The chemical problem at this site on ferrous iron transport protein A, from Bacillota, was to cover greasy side chains while satisfying the polar groups among them. Leucines and a phenylalanine lay beside an arginine, a glutamine and a stretch of strand whose backbone offered hydrogen bonds. The binder was a 125-residue nanobody, numbered here sequentially along its chain, as is the target, rather than by an antibody scheme.

Target sequence: MTLDQAQRGQVLQIRDIKEQRMRVQALRFGLTPGCTIQCVETLPAGPVIVRRNRQELALGRGLARLVVVEPAAAEDSGRS

Starting nanobody: QVQLVESGGGSVQAGGSLRLSCAASGSTLSSYTVGWFRQAPGKEREGVAALIGDGDSTYYANSVKGRFTVSLDNAKNTVYLQMNSLKPEDTALYYCAAVDGLIGSVGNTGFYDYWGQGTQVTVSA

A model of the two together, with the target as the first chain:
């Protein structure tokens, strides 16, 4: 699925970012394939808010549609 | 290359309003994320608000939610920060900052490539 389809509270792993320009932008914020992020909030026609390394980032829908993610199966939230 | 110039600062009594402007040249702000930051004397620069360039998506620090509004005028290539219900603790040097693309952070100044010179806002009790 793509990041624009995420739901609030989901923990996701980035698999790919479909365009090189968007990969470069995302890299500056620490978003690369293999990263784990948490979807903090979604707005129906607005940005997707994620948390990475205790930083909250706002991704516009144009970028979020290009970020391929998968659910992270046994991730954080007090899990050891 | 983007150049940013802030304006609209000044002195106002508590409860008053000011509108700050961040005028850009060199590139259109609609493709940029623009953040507003402020720095009070003796404090670290803190994020206030941000506007994501692919729409009217906005973020506000909790201390300013409901009082401040950020907007973009594409025709003037200018981002505004409307500040209402101002408090003495809003006194600071206000900066706009920009980064190319569809990502922004309210709290991390290191992600922005272009900065304005700052405009002073003083709110008296």
């Amino acid at each position: 699925m793509t990041l624009d389809q995420a739901q609030r509270g989901q923990v996701l792993q980035i698999r790919d970012i479909k365009e090189q320009r968007m990969r470069v932008q995302a890299l500056r914020f620490g978003l690369t394939p293999g990263c784990t992020i948490q979807c903090v909030e979604t707005l129906p026609a607005g940005p997707v808010i994620v948390r990475r390394n205790r930083q909250e980032l706002a991704l516009g829908r144009g970028l979020a549609r290009l970020v391929v993610v998968e659910p992270a199966a046994a991730e954080d939230s007090g899990r050891s | 290359q983007v150049q940013l110039v802030e304006s609209g600062g000044g002195s106002v009594q508590a409860g008053g309003s000011l509108r700050l402007s961040c005028a850009a040249s060199g590139s259109t702000l609609s493709s940029y994320t623009v953040g507003w930051f402020r720095q009070a004397p003796g404090k670290e620069r803190e994020g206030v608000a941000a506007l994501i360039g692919d729409g009217d998506s906005t973020y506000y620090a909790n201390s300013v939610k409901g009082r401040f509004t950020v907007s973009l005028d594409n025709a003037k290539n200018t981002v505004y920060l409307q500040m209402n219900s101002l408090k003495p603790e809003d006194t600071a040097l206000y900066y706009c900052a920009a980064v190319d693309g569809l990502i922004g952070s309210v709290g991390n100044t290191g992600f922005y490539d272009y900065w304005g010179q700052g405009t002073q806002v003083t709110v008296s009790a």

All the structures and binding effects here came from computation, and none was measured.

In the starting model, CDR3 did most of the work. Its Ile103 lay against the target's Ala26, Phe29, Leu59 and Leu63, while the backbone of its Leu102 and Gly104 hydrogen-bonded to that of the target's Gly60 and Ala58. The binder's Phe111 met the target's Phe29, and its Asp113 formed a salt bridge with Arg28. CDR2 rested on the target's Pro47, Ile49, Ala58 and Gly60. Each variant was built on, and compared with, the best design so far, the incumbent.

## Variant 1: L102A, F111V

With L102A and F111V, the predicted complex seemed more tightly bound. The binder's Ala102 gave up leucine's contacts with the target's Gly62 and Leu63 but kept the backbone hydrogen bonds to Gln25 and Gly60, and Val111 still reached the target's Phe29. The binder's Ile103 gained the target's Leu57, and its Ser105 bonded to the Glu56 backbone. Smaller side chains may have let CDR3 settle, though neither mutation was tested alone. Both were carried forward.

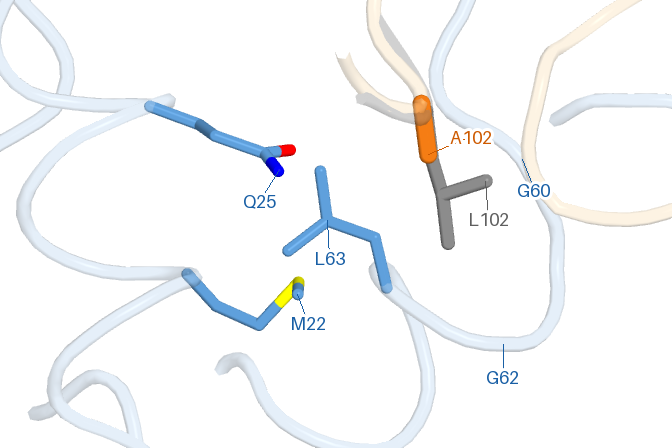
L102A near the target's Gln25, Gly60, Gly62 and Leu63, with the old side chain gray, the new one orange and target residues blue. These views use one predicted model apiece and draw its polar contacts as dashes; the description keeps to bonds found in a majority of the models.

## Variant 2: T58L, Y59L, A102P, V111L

Making T58L, Y59L, A102P and V111L lowered predicted binding. Proline, which has no amide hydrogen, lost the hydrogen bond from binder position 102 to the target's Gln25, although it touched Met22 and Leu63. The binder's Leu59 traded the target's Ile49 for Ala58, its Leu58 made no lasting contact, and Leu111 stayed on Phe29. The missing bond was a plausible cost, but any of the four mutations could have contributed.

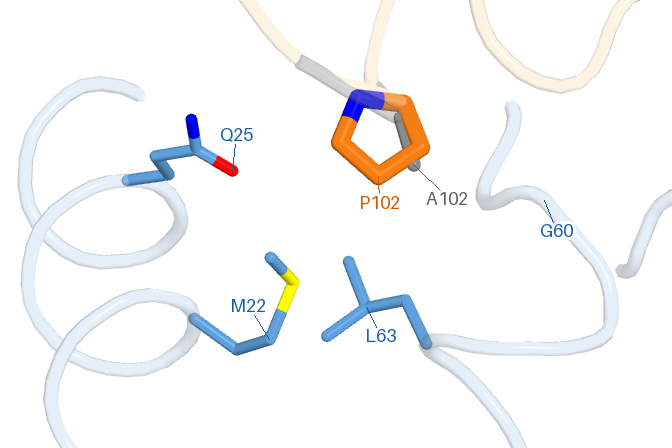
A102P beside the target's Met22, Gln25, Gly60 and Leu63.

## Variant 3: Y59W

Y59W alone was a predicted regression from the incumbent. The binder's Tyr59 had rested on the target's Ile49. The tryptophan variant could not be placed reliably, so the contacts did not explain the loss.

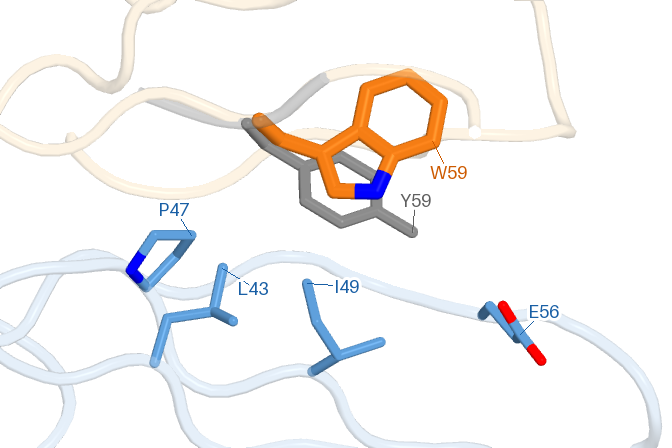
Y59W with the target's Leu43, Pro47, Ile49 and Glu56.

## Variant 4: S105F

Introduced into this binder, S105F was a large setback for predicted binding. The binder's Ser105 had hydrogen-bonded to the backbone of the target's Glu56. Phenylalanine has no hydroxyl and needs much more room, but no dependable pose emerged to show which mattered.

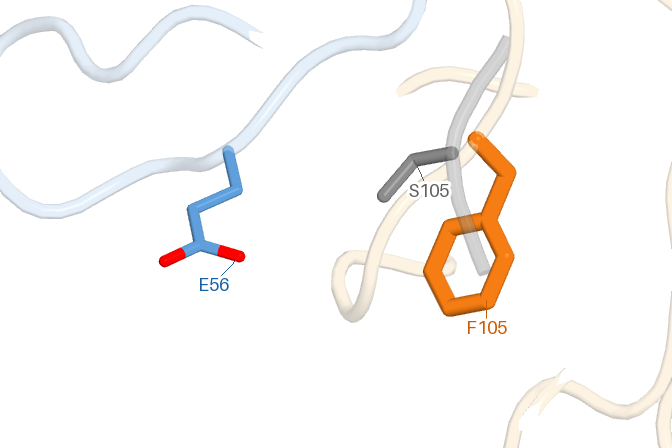
S105F and the target's Glu56.

## Variant 5: S105R

Relative to the incumbent, S105R made the modelled interaction far weaker, and the pose was again uncertain. Arginine can donate hydrogen bonds and might have paired with the target's Glu56, yet it fared badly too. Size, which it shares with phenylalanine, seemed the likelier problem.

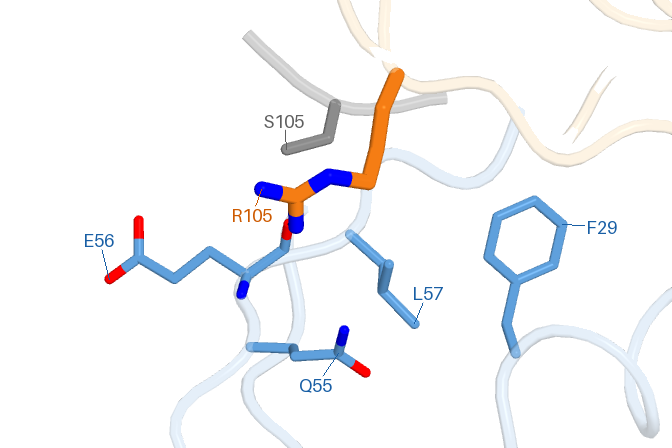
S105R among the target's Phe29, Gln55, Glu56 and Leu57.

## Variant 6: S31V, D54E, I103D, S105G

With S31V, D54E, I103D and S105G, the computed complex seemed far more loosely bound and had no trustworthy geometry. The binder's Ile103 had filled the hydrophobic patch around the target's Phe29, Leu57, Leu59 and Leu63, where burying a carboxylate should be expensive. That made I103D the leading suspect, although the variant also removed the Ser105 hydroxyl and altered Asp54, which had bonded to the backbone of the target's Arg61.

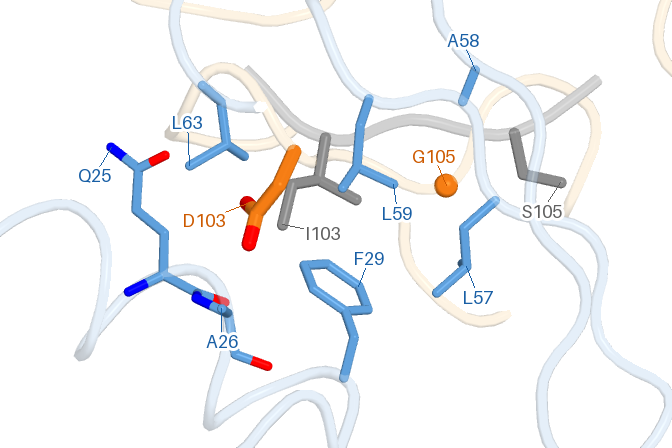
I103D and S105G, laid onto the earlier design's pose, with the target's Ala26, Phe29, Leu57, Leu59 and Leu63.

## Variant 7: D113Q

When D113Q was made, predicted binding went down. The binder's Asp113 had formed the salt bridge with the target's Arg28, and neutral glutamine cannot supply that charge pairing. This was the natural inference, though the new pose was too uncertain to confirm it.

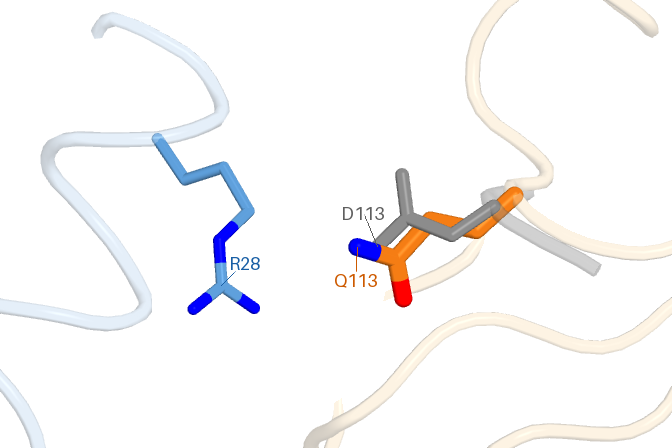
D113Q and the target's Arg28.

## Variant 8: G101R

G101R fell far behind the incumbent in predicted binding. The binder's Gly101 had only grazed the target's Gln25, and the variant found no convincing placement. Arginine may have crowded the loop, restricted its backbone or brought positive charge too near the target's Arg28.

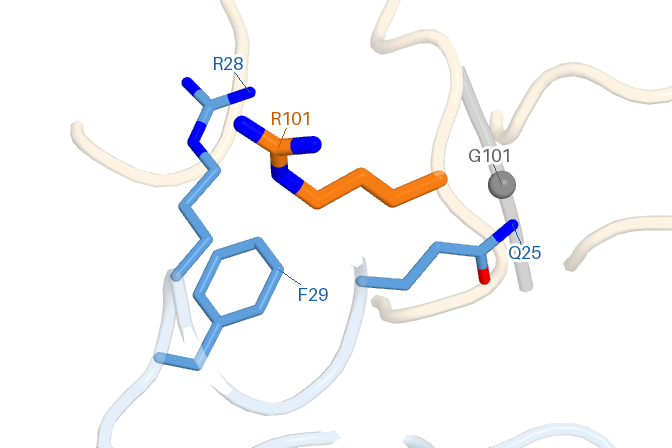
G101R, laid onto the earlier design's pose, near the target's Gln25, Arg28 and Phe29.

## Variant 9: S31L

In CDR1, S31L was a setback for computed binding. The binder's Ser31 had made no persistent contact with the target, and the leucine variant's position was poorly defined, so the cause remained unclear.

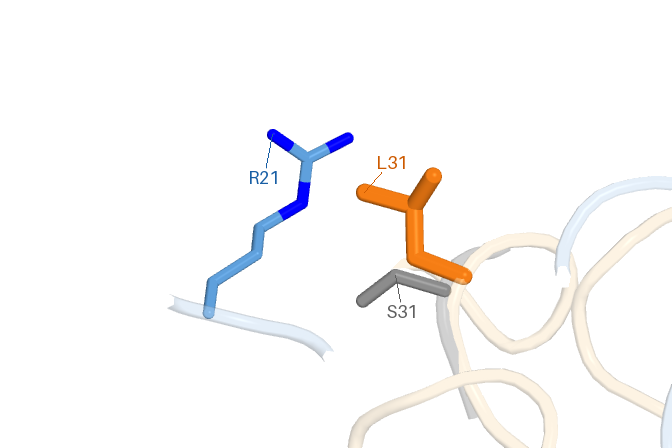
S31L and the target's Arg21.

## Variant 10: D56G, S57G, Y59W, G107S

Relative to the incumbent, D56G, S57G, Y59W and G107S together strengthened the predicted interaction. The binder's Gly56 made a new backbone hydrogen bond with the target's Arg61, while Gly57 only brushed the Gly46 and Pro47 that serine had leaned on. The binder's Trp59 met the target's Leu43 instead of Ile49, and Ser107 skimmed Glu56.

Tryptophan alone had been unfavorable, so the glycines perhaps let CDR2 accommodate it, or the other mutations outweighed its cost. All four were carried forward.

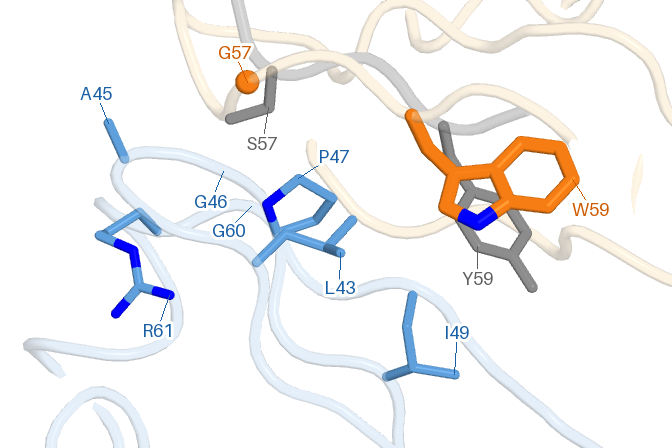
S57G and Y59W with the target's Leu43, Gly46, Pro47, Ile49 and Arg61.

## Variant 11: A102F, G104E

With A102F and G104E, the modelled complex seemed much more loosely bound, and its arrangement was unresolved. Both binder positions had made backbone hydrogen bonds, Ala102 to the target's Gln25 and Gly60, and Gly104 to Ala58. Such close approach probably left little room for a ring or a carboxylate, but their effects could not be separated.

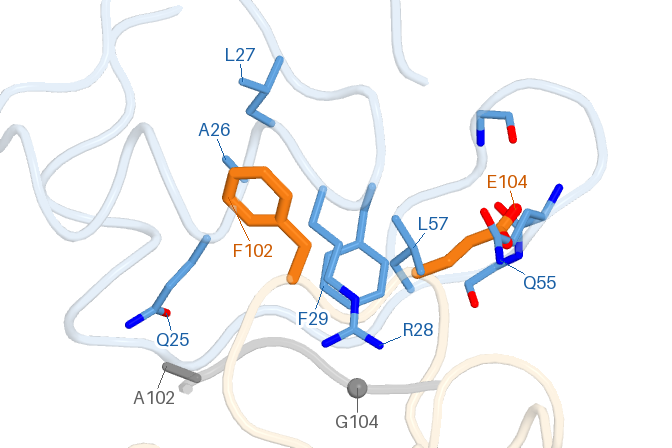
A102F and G104E, laid onto the earlier design's pose, near the target's Gln25, Ala26, Phe29 and Leu57.

## Variant 12: G56W, G101T, V111L, D113N

Making G56W, G101T, V111L and D113N sent predicted binding sharply down. The binder lost two glycines, including the one bonded to the target's Arg61, and the charge that had paired with Arg28. The latter echoed D113Q, but without a credible pose no single cause could be assigned.

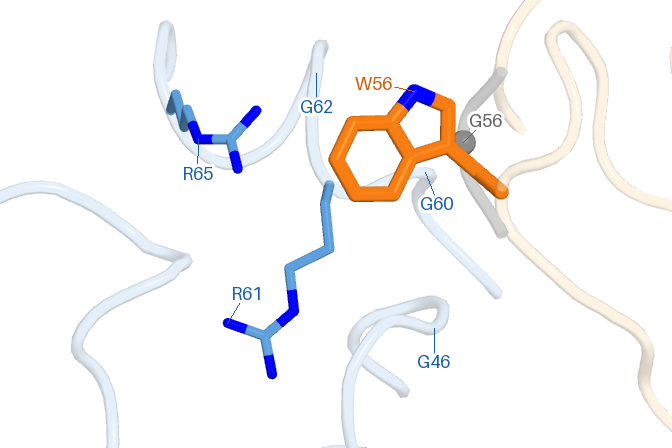
G56W with the target's Gly46, Gly60, Arg61 and Arg65.

## Variant 13: V99F

V99F was a step back from the incumbent in predicted binding. The binder's Val99 had scarcely reached the target's Arg28, whereas phenylalanine lay against Gln25, Arg28 and Phe29. Other contacts appeared too, including a hydrogen bond from the binder's Asn108 to the target's Gln55, while Gly56 lost its bond to Arg61. The ring may have shifted the binder unfavorably, since the added contact brought no net benefit.

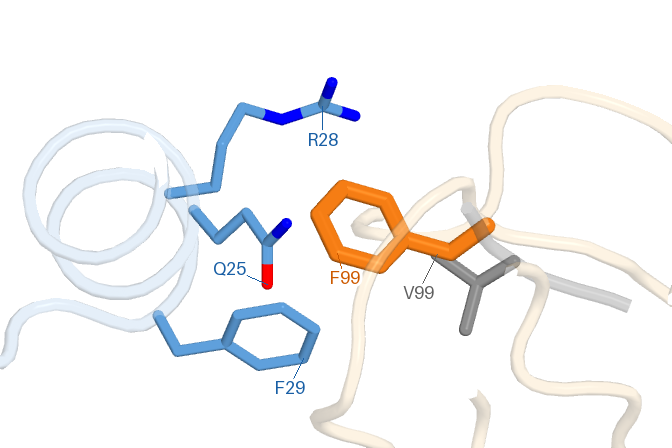
V99F against the target's Gln25, Arg28 and Phe29.

## Variant 14: V106L

Introduced into this binder, V106L improved predicted binding and was carried forward. Valine had lightly touched the target's Glu56 and Ala58, but leucine had no consistent partner, so the effect was presumably indirect. The binder's Trp59 gained the target's Glu56 and Leu57, and its Ile52 moved from Gly60 to Ala58. The hydrogen bonds from the binder's Gly56 and Ser105 both disappeared, suggesting that neither was essential.

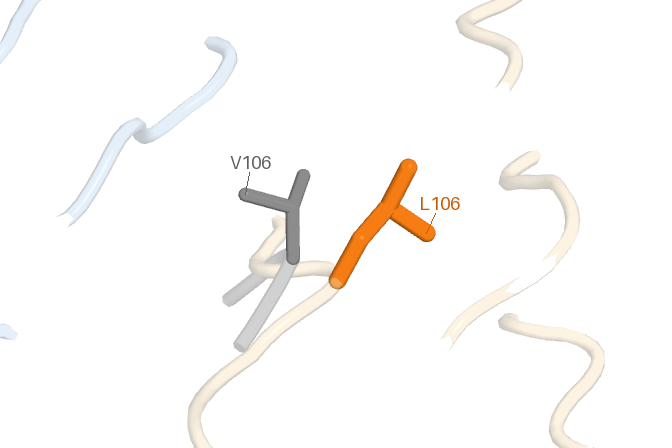
V106L, with the old binder laid onto the new pose and no target residue close enough to draw.

## Variant 15: G104A

Relative to the incumbent, G104A made the computed interaction stronger and was kept. Alanine preserved the backbone hydrogen bond with the target's Ala58, and the binder's Val99 came to rest on the target's Arg28. A methyl group restricts the backbone at little cost in space, so it may have steadied CDR3 in its bound shape.

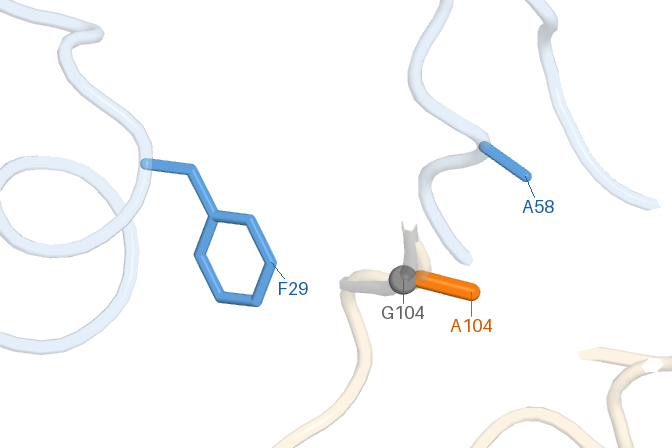
G104A beside the target's Phe29 and Ala58.

## Variant 16: G57R

With G57R, the predicted complex seemed more loosely bound. The binder's Gly57 had merely grazed the target's Pro47, while arginine hydrogen-bonded to the backbone of Pro44, Ala45 and Gly46. However, it also came close to the target's Arg61, and the binder's Ile52 and Val99 lost their contacts with Ala58 and Arg28. Charge repulsion and poorer seating plausibly outweighed the new bonds.

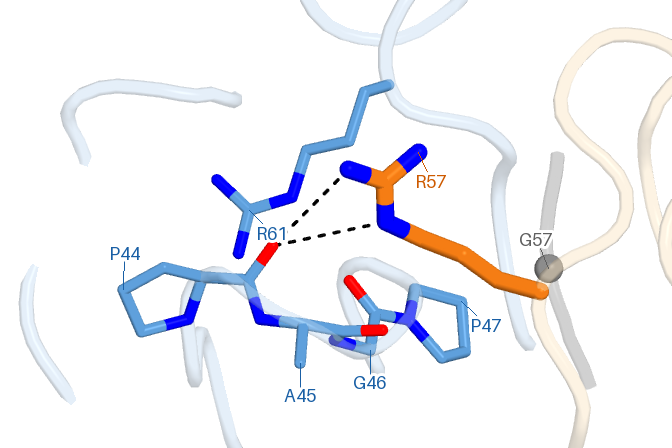
G57R with the target's Pro44, Ala45, Gly46, Pro47 and Arg61.

## Variant 17: A102F, A104G

Making A102F and A104G lowered predicted binding greatly. Both binder positions kept their backbone hydrogen bonds, and Phe102 added the target's Met22, while the binder's Val99 came off Arg28. A104G undid the gain from variant 15, but the size of the drop, together with variant 11, suggested that the ring was also unwelcome. The contacts alone did not show why.

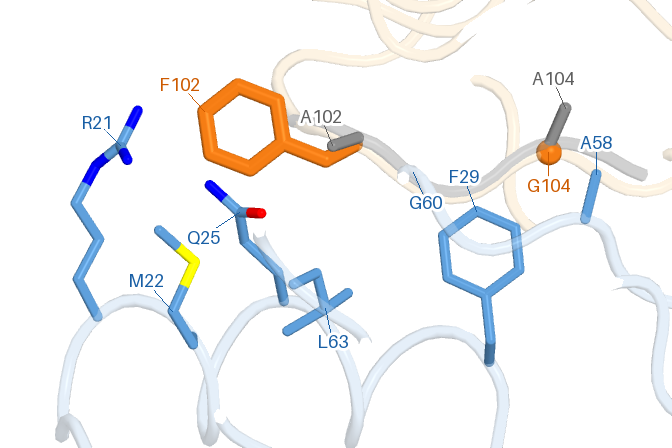
A102F and A104G with the target's Met22, Gln25, Ala58, Gly60 and Leu63.

## Variant 18: V111L

V111L was a predicted regression from the incumbent. Like valine, leucine touched the target's Phe29 and hydrogen-bonded through its backbone to Arg28, but the binder's Val99 lost its contact with that arginine. The longer side chain may have held this part of CDR3 slightly away.

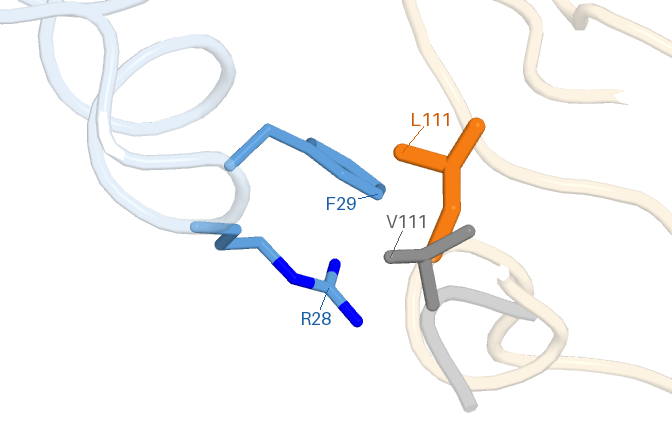
V111L beside the target's Arg28 and Phe29.

## What the target wanted

The best design overall was variant 15, carrying D56G, S57G, Y59W, L102A, G104A, V106L, G107S and F111V. It was predicted to bind far better than the start, with a confidently modelled interface.

Final nanobody: QVQLVESGGGSVQAGGSLRLSCAASGSTLSSYTVGWFRQAPGKEREGVAALIGDGGGTWYANSVKGRFTVSLDNAKNTVYLQMNSLKPEDTALYYCAAVDGAIASLSNTGVYDYWGQGTQVTVSA

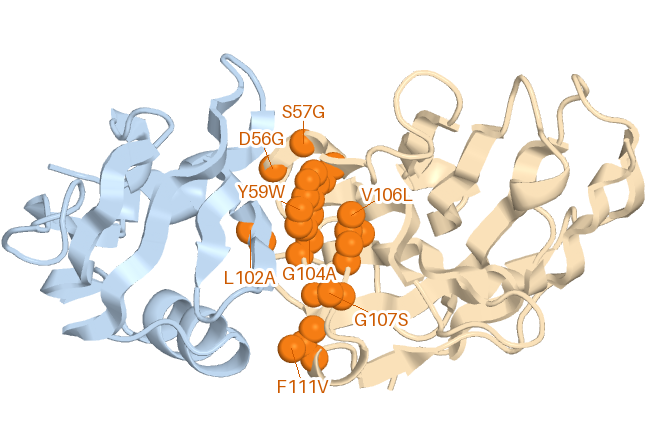
The whole final complex, with the target pale blue, the binder pale orange and side chains that differ from the start as orange spheres.

The predictions favored a compact CDR3, with the binder's hydrophobic Ile103 on the target's Ala26, Phe29, Leu59 and Leu63. Alanines at 102 and 104 flanked it, their backbones bonding to the target's Gln25, Gly60 and Ala58. Around the target's Arg28 and Phe29, the models preferred valines at binder positions 99 and 111 and an acidic residue at 113. In CDR2, Ile52 and Trp59 covered the target's strands around Pro47, Ile49 and Ala58, although tryptophan appeared in an improved design only alongside glycines at 56 and 57. Leucine at 106 seemed to help indirectly.

The predictions disfavored bulk at binder positions 99, 101, 105 and 111, arginine at 57, leucine at 31 and loss of the charge at 113. Less certainly, because they came with other mutations, they also disfavored proline or phenylalanine at 102 and acids at 103 or 104. Throughout, side chains that let the loops sit closely seemed to matter more than those that added contacts.